# Reshaping a minibinder against a DUF4440 protein

A tryptophan in a loop, flanked by an arginine and a phenylalanine, marked the binding site on the target, a DUF4440 domain-containing protein from Gammaproteobacteria. Nearby lay a helix rich in positive charge and another loop bearing a leucine.

Target sequence: MKQLSEIRSNWHNSFLRGDVEILKDIEMPSFKAVNELGIECRDARYSTINKRVSDGRWFKSSVYASDVSLDILELGDTCIITGLGEIRSKDSTIRRIFFSEIWIKINEGWKINQIHTSNANI

Starting minibinder, 87 residues: GIEELLSEIEEEYDSADDAAYFIYELALEIGDDDEEFARAAARAVLRNARRNGIAKEAAKEKLKEIGREKNAPELFVKVVRELERLN

Structure prediction before any mutation:
């Protein structure tokens, strides 16, 4: 069983690659992504991600996510991770994002159940 | 300029999905707050939708779909909000 930090890193990389099969392994069936444009349930996004990847309209391979700061609150089998992150390409920052993530520990390991993101203009 | 680019959105894209993607990429490239772009882009999306026989709400949903999936930049969010305000 991997530690939460390793699983979270795998989740970031898999999202940016658009690897839906790995996302399915890490995201709870009840997973929701929330941002300024709405709420997206787990399964609704997988087919559109696959389409964006096949069309070359997902993220470029040089893009990666990085945490600028974060705070972890452990509540038994639940971790709440809040912070400021960046989506970067090579030497430049594409976007800064405030985030809040809810991670749940189950028998198979840590799974993410929710993320809320918003643009950070800082 | 902006009018020429937006005319291309209206005339050359036969798919609301392709137009939405083009606007997403433009918003990323601009990178700054630009109310003039946001208003003009929203109008271009609406005109493209009307030309293609697509309801405003369907065109708006294509924009929102991309923005939810890829964590839209602020300028793109403003395009969606301007489109909501148009009749």
């Amino acid at each position: 069983m991997k530690q939460l930090s390793e699983i979270r890193s795998n989740w970031h990389n898999s999202f940016l690659r658009g690897d839906v099969e790995i996302l399915k392994d890490i995201e709870m069936p009840s997973f929701k992504a929330v941002n300024e444009l709405g709420i997206e349930c787990r399964d609704a996004r997988y087919s559109t991600i696959n389409k964006r990847v096949s069309d070359g309209r997902w993220f470029k391979s040089s893009v990666y996510a990085s945490d600028v700061s974060l705070d972890i609150l452990e509540l038994g089998d639940t971790c709440i991770i809040t912070g400021l992150g960046e989506i970067r390409s090579k030497d430049s920052t594409i976007r800064r994002i405030f985030f809040s993530e809810i991670w749940i520990k189950i028998n198979e390991g840590w799974k993410i159940n929710q993320i809320h993101t918003s643009n950070a203009n800082i | 300029g902006i009018e020429e680019l937006l005319s291309e959105i209206e005339e050359e894209y036969d798919s609301a999905d392709d137009a939405a993607y083009f606007i997403y990429e433009l918003a990323l490239e601009i990178g700054d707050d630009d109310e003039e772009f946001a208003r003009a882009a929203a109008r271009a999306v609406l005109r493209n939708a009307r030309r293609n026989g697509i309801a405003k709400e369907a065109a708006k949903e294509k924009l929102k779909e991309i923005g939810r999936e890829k964590n839209a930049p602020e300028l793109f969010v403003k395009v969606v909000r301007e489109l909501e305000r148009l009749n």

Every structure and outcome here came from computation, and none was confirmed by experiment. Each round made substitutions in the working design, the best binder so far.

## Round 1: Positions 71 and 73

With asparagine 71 changed to tryptophan and proline 73 to leucine, predicted binding moved downward from the starting design. In the binder's loop, Asn71 had hydrogen-bonded to target Thr117 and, through its backbone, to target Arg95, against which Pro73 rested. The variant could not be placed confidently. Added bulk or the loss of proline's rigidity may have disturbed the loop, and the pair was dropped.

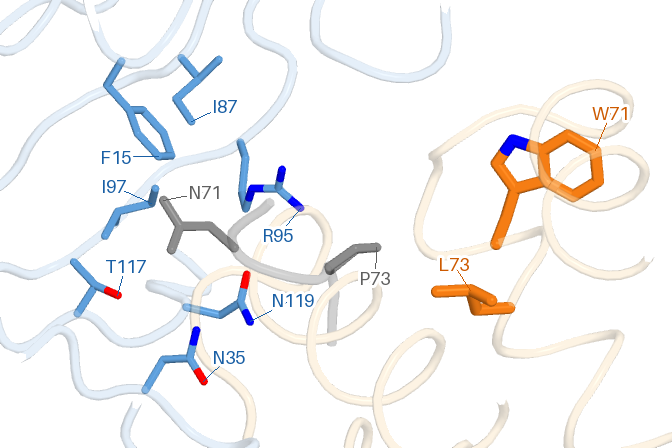
Asparagine 71 to tryptophan and proline 73 to leucine, overlaid on the earlier pose, with old side chains gray, new ones orange, and target residues including Arg95 and Thr117 blue. The close-ups each come from a single predicted structure, whose polar contacts are dashed; only those that persist from model to model count as bonds in the text.

## Round 2: Positions 69 and 81

With glutamate 69 to tryptophan and arginine 81 to glutamate in place, modelled binding fell. Binder Glu69 had touched target Thr48 and Trp58 and formed a salt bridge with target Arg52, while binder Arg81 only grazed target Glu36. No reliable pose emerged to show which substitution mattered, and neither was kept.

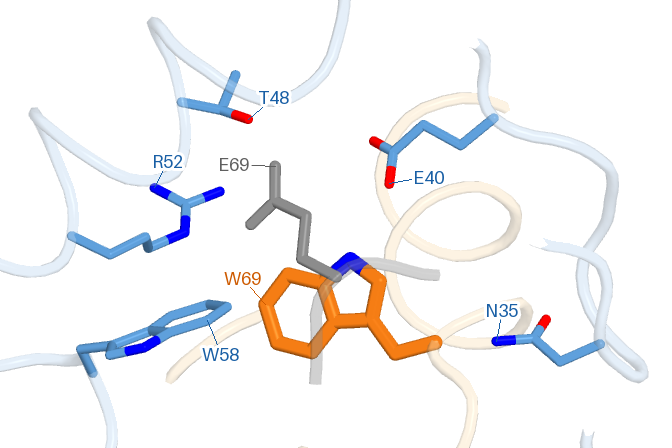
Glutamate 69 to tryptophan, overlaid near target Glu40, Thr48, Arg52 and Trp58.

## Round 3: Positions 72 and 73

Between the working design and a variant changing alanine 72 to tyrosine and proline 73 to aspartate, the better predicted binder was the working design. Binder Ala72 had made a backbone hydrogen bond to target Asn119, and binder Pro73 had leaned on target Arg95. Aspartate could in principle pair with that arginine, but the variant had no dependable placement to support the idea.

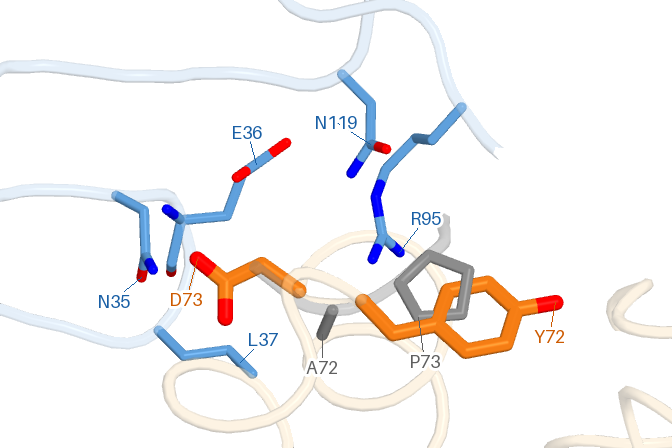
Alanine 72 to tyrosine and proline 73 to aspartate, overlaid near target Leu37, Arg95 and Asn119.

## Round 4: Positions 22 and 69

After phenylalanine 22 to glutamate and glutamate 69 to valine, computed binding moved sharply upward. On binder helix 4, Glu69 had paired with target Arg52 and hydrogen-bonded to target Thr48, but it also sat near the like charge of target Glu40. Val69 instead nestled against the target's Glu40, Arg45, Thr48, Ile49 and Trp58. Binder Ala72 gained contact with target Leu37, while binder Asn71 lost its original hydrogen bonds.

Removing repulsion and filling a partly nonpolar recess plausibly outweighed the lost polar bonds. Position 22 made no steady target contact before or after, but valine was never tested alone, so the credit belonged to the pair. Both entered the working design.

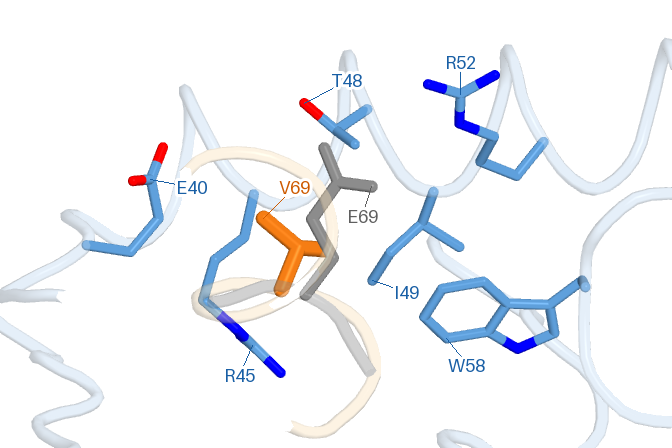
Glutamate 69 to valine among target Glu40, Arg45, Thr48, Ile49, Arg52 and Trp58.

## Round 5: Position 67

With glycine 67 changed to tryptophan, predicted binding fell steeply. The backbone of binder Gly67 had hydrogen-bonded to target Asn35, a close approach that probably left little room for a large ring. The variant lacked a trustworthy pose, and glycine stayed.

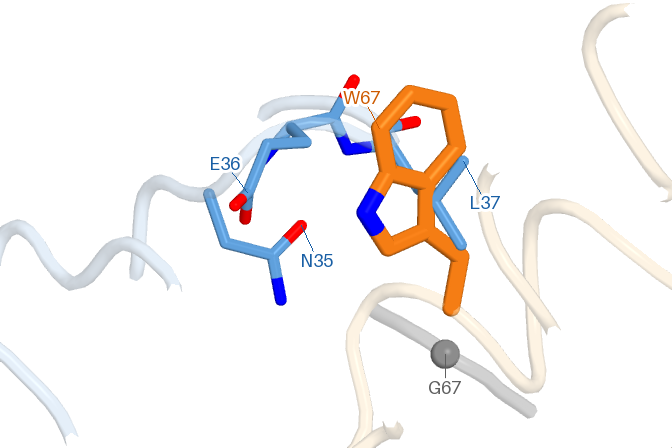
Glycine 67 to tryptophan, overlaid near target Asn35, Glu36 and Leu37.

## Round 6: Position 21

Of the working design and its tyrosine 21 to tryptophan variant, the working design was predicted to bind better. On binder helix 2, Tyr21 lay against target Arg57, and Trp21 reached target Arg52 as well. Elsewhere, however, binder Val69 lost target Arg45, binder Ala72 lost target Leu37, and binder Glu74 lost a backbone hydrogen bond to target Asn119. Although binder Asn71 regained its backbone bond to target Arg95, the larger ring seemed to shift the interface at a net cost.

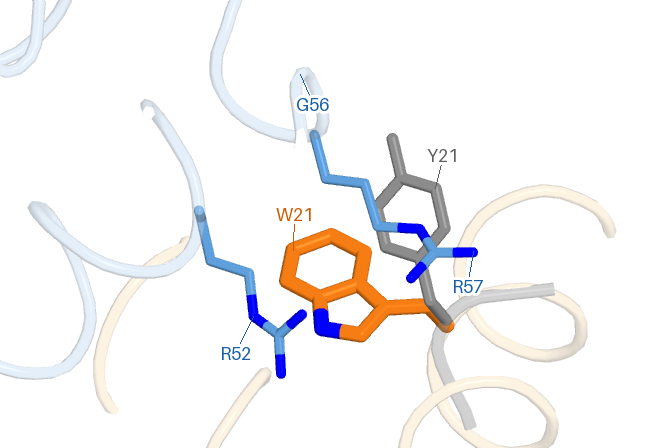
Tyrosine 21 to tryptophan beside target Arg52, Gly56 and Arg57.

## Round 7: Position 69

Changing valine 69 to phenylalanine sent modelled binding far downward. Valine had fitted between the target's helix, Glu40 and Trp58, whereas the variant's placement was uncertain. Both side chains are nonpolar, so size or shape was the likely obstacle. Valine was retained.

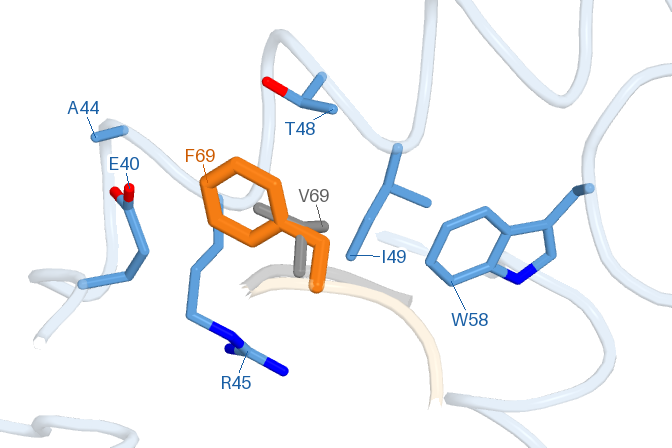
Valine 69 to phenylalanine among target Glu40, Thr48, Ile49 and Trp58.

## Round 8: Position 76

With phenylalanine 76 to threonine in place, expected binding dropped sharply, and no convincing complex formed. Phe76, with Val77 and Val80 on binder helix 5, had covered target Leu37. A small polar side chain presumably could not supply that hydrophobic cover, and the substitution was discarded.

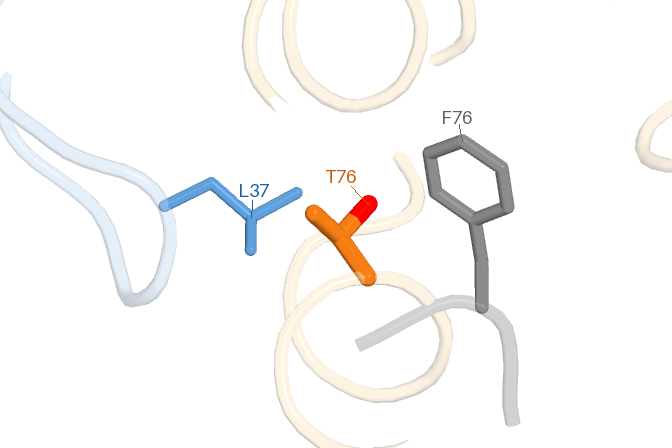
Phenylalanine 76 to threonine, overlaid near target Leu37.

## Round 9: Position 80

Between the working design and the valine 80 to phenylalanine variant, the better predicted binder was by far the working design. Binder Val80 had also touched target Leu37, and enlarging it left the pose unresolved. Together with the previous round, this suggested that the leucine needed closely fitted partners, and that extra hydrophobic bulk could crowd it.

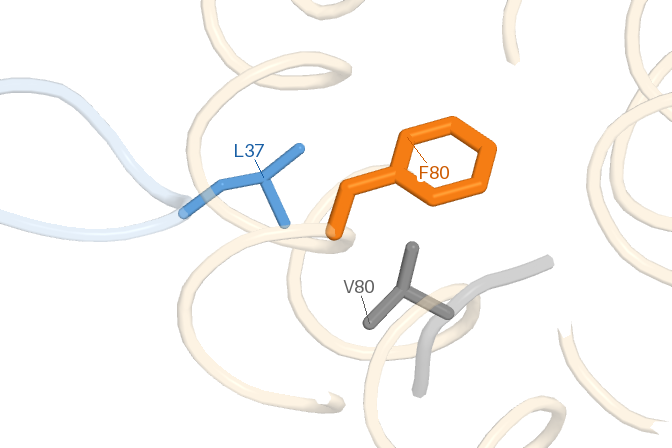
Valine 80 to phenylalanine, overlaid near target Leu37.

## Round 10: Positions 21 and 67

After tyrosine 21 to isoleucine and glycine 67 to leucine, computed binding moved steeply downward, with no reliable pose. The pair removed the ring lying against target Arg57 and added bulk where the binder's backbone met target Asn35. Crowding at position 67 would agree with round 5, but either substitution could have been responsible. Neither was kept.

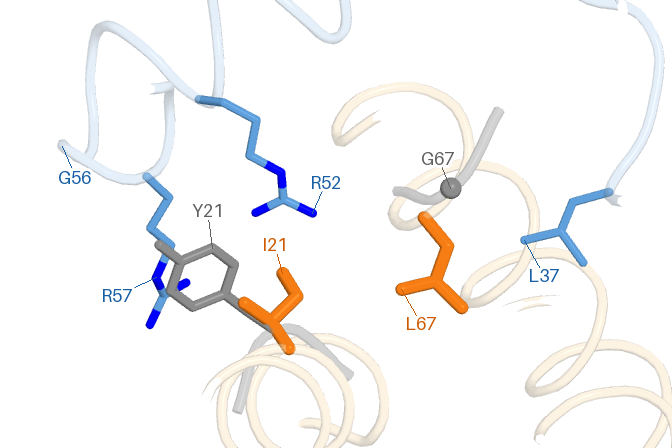
Tyrosine 21 to isoleucine and glycine 67 to leucine, overlaid near target Leu37, Arg52 and Arg57.

## Round 11: Position 81

With arginine 81 changed to phenylalanine, predicted binding fell heavily, and the binder could not be positioned with confidence. Its Arg81 had only brushed target Glu36, so the contacts did not explain a loss this large. Arginine stayed.

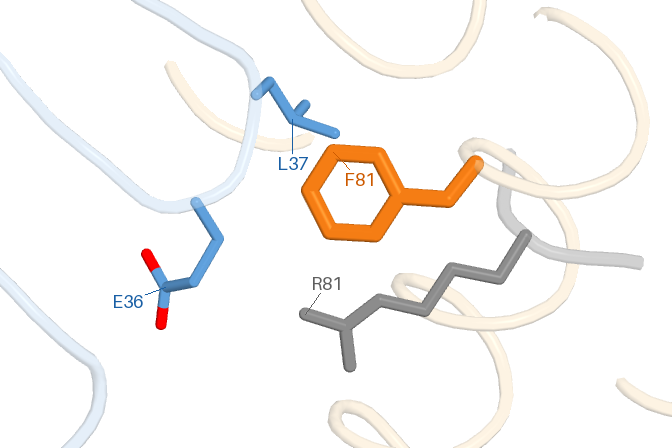
Arginine 81 to phenylalanine, overlaid near target Glu36 and Leu37.

## Round 12: Positions 69 and 71

Compared with a variant carrying valine 69 to aspartate and asparagine 71 to valine, the working design was much the better modelled binder. Aspartate returned negative charge to the position beside target Glu40, while valine removed the amide of binder Asn71, a residue then touching target Ile87 and hydrogen-bonding to target Arg95. Renewed repulsion was plausible, but the uncertain pose and paired substitutions left the cause open.

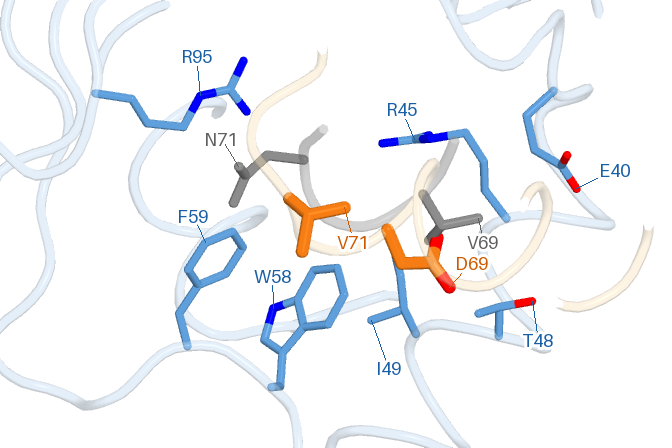
Valine 69 to aspartate and asparagine 71 to valine, overlaid near target Glu40, Trp58 and Arg95.

## Round 13: Position 70

Changing lysine 70 to tyrosine moved predicted binding far downward. Binder Lys70 had lain along target Trp58 and Phe59 and hydrogen-bonded to the backbone of target Arg57. A flexible carbon chain tipped with an amine suits both jobs, which a rigid ring probably could not reproduce. The variant found no secure placement and was set aside.

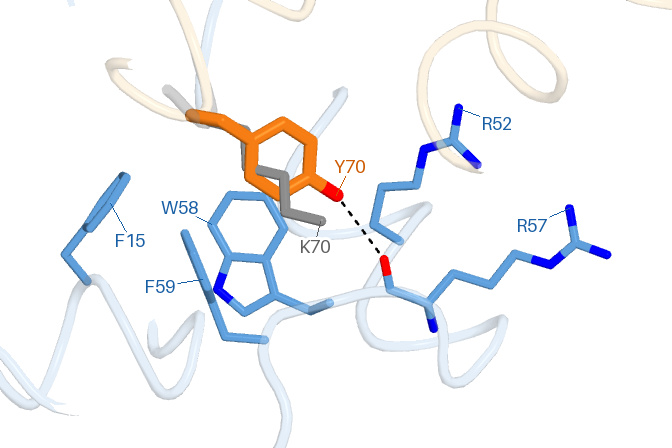
Lysine 70 to tyrosine beside target Arg57, Trp58 and Phe59.

## Round 14: Positions 17 and 65

With aspartate 17 to glutamate and glutamate 65 to threonine in place, computed binding fell sharply, leaving the pose in doubt. Binder Asp17 had formed salt bridges with target Lys51, Arg52 and Arg57, and binder Glu65 had rested on target Thr48. Position 17 kept its charge, so its longer reach, the shorter neutral residue at 65, or both may have mattered. The working design stood.

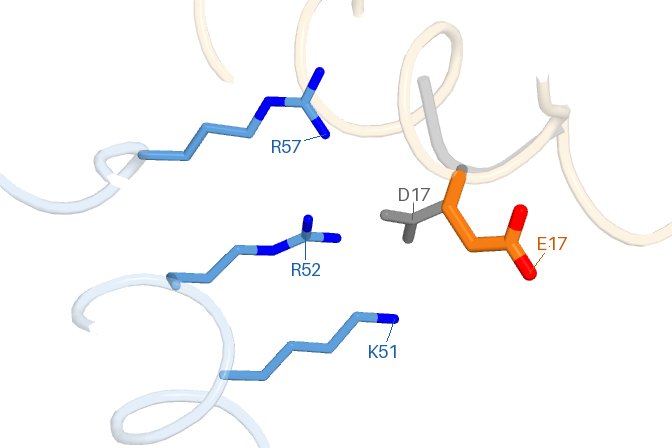
Aspartate 17 to glutamate, overlaid near target Lys51, Arg52 and Arg57.

## Round 15: Position 71

Of the working design and the asparagine 71 to glycine variant, the better predicted binder was the variant, by a wide margin. Binder Asn71 had contacted target Ile87 and Arg95, whereas Gly71 merely skimmed target Asn35 and Arg95. The gains appeared elsewhere, as binder Tyr21 reached target Arg52 and binder Arg68 reached target Ile39. Glycine's small size and backbone freedom may have let the neighbouring helices settle more closely. It joined the working design.

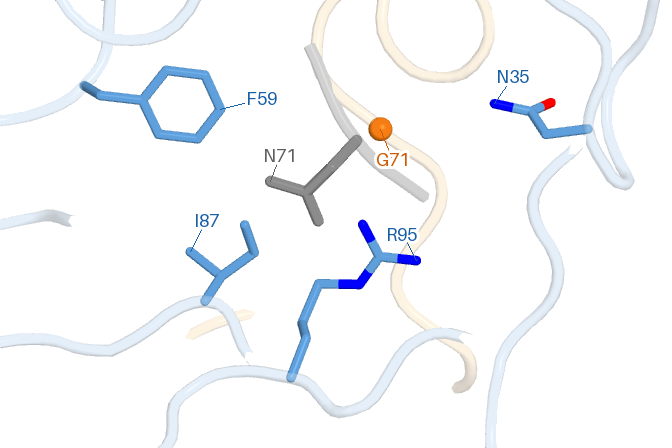
Asparagine 71 to glycine near target Asn35, Phe59, Ile87 and Arg95.

## Round 16: Position 74

After glutamate 74 to tryptophan, modelled binding moved neither clearly up nor down. Binder Glu74 had touched target Asn119 and hydrogen-bonded to target Asn121. Trp74 kept the first contact and traded the second for a backbone bond to target Asn119, apparently an even exchange. Glutamate remained.

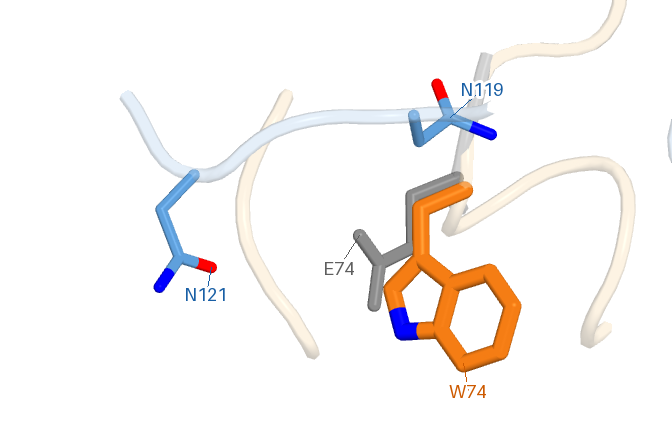
Glutamate 74 to tryptophan beside target Asn119 and Asn121.

## Round 17: Position 74

With glutamate 74 changed to threonine, predicted binding stayed about level. Thr74 kept the hydrogen bond to target Asn121 but no longer rested on target Asn119, while binder Glu65 gained packing against target Thr48. Acidic, aromatic and small polar residues had now fared alike, suggesting a tolerant position. The working design was unchanged.

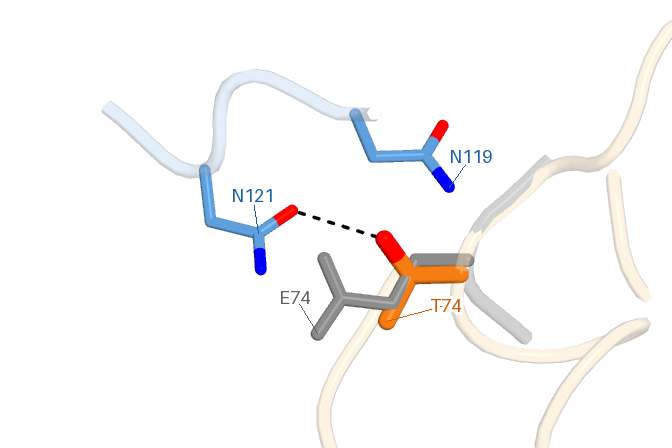
Glutamate 74 to threonine beside target Asn119 and Asn121.

## Round 18: Positions 65 and 68

Between the working design and a variant changing glutamate 65 to leucine and arginine 68 to isoleucine, the prediction strongly favored the working design. Binder Glu65 had hydrogen-bonded to target Thr48, and binder Arg68 had stretched along target Leu37, Gly38 and Ile39 and formed a salt bridge with target Glu40. Nonpolar replacements could make neither polar bond, which may explain why the variant had no credible pose.

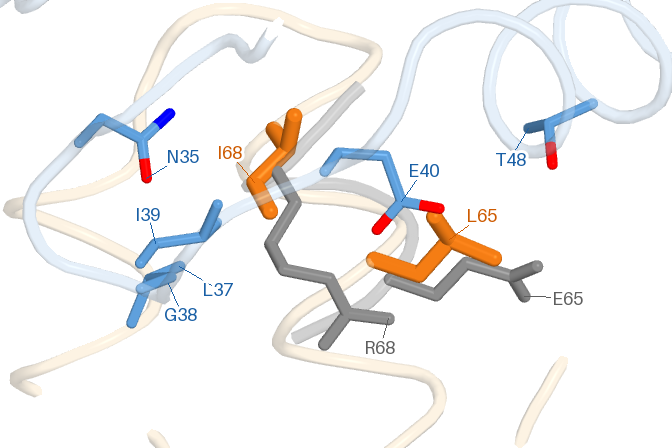
Glutamate 65 to leucine and arginine 68 to isoleucine, overlaid near target Leu37, Ile39, Glu40 and Thr48.

## What the predictions favored

The best design came from round 15 and carried phenylalanine 22 to glutamate, glutamate 69 to valine and asparagine 71 to glycine. Its interface was confidently modelled, and its predicted binding was far better than at the start.

Final sequence: GIEELLSEIEEEYDSADDAAYEIYELALEIGDDDEEFARAAARAVLRNARRNGIAKEAAKEKLKEIGRVKGAPELFVKVVRELERLN

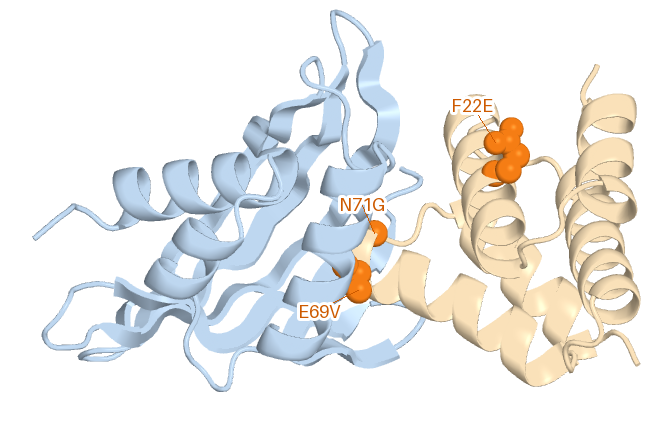
The final complex, with the target pale blue, the binder pale orange, and side chains that differ from the start as orange spheres.

Binder helix 4 carried the centre of the interface. There the predictions favored glycine at 67 against target Asn35, arginine at 68 pairing with target Glu40, a compact nonpolar residue at 69 beside target Trp58, and lysine at 70 along the target's aromatic loop. Glycine suited the adjoining binder loop at 71.

On one flank, binder Phe76, Val77 and Val80 gave target Leu37 a fitted hydrophobic cover. On the other, binder Asp17, Asp18 and Tyr21 offered acids and an aromatic face to the target's Lys51, Arg52 and Arg57. Binder position 74 tolerated variety.

The predictions argued against larger rings at binder positions 21, 67, 69 and 80, aromatic replacements at 70 and 81, and a small polar residue at 76. Less directly, the paired substitutions warned against placing an acid beside target Glu40 or making binder positions 65 and 68 nonpolar together.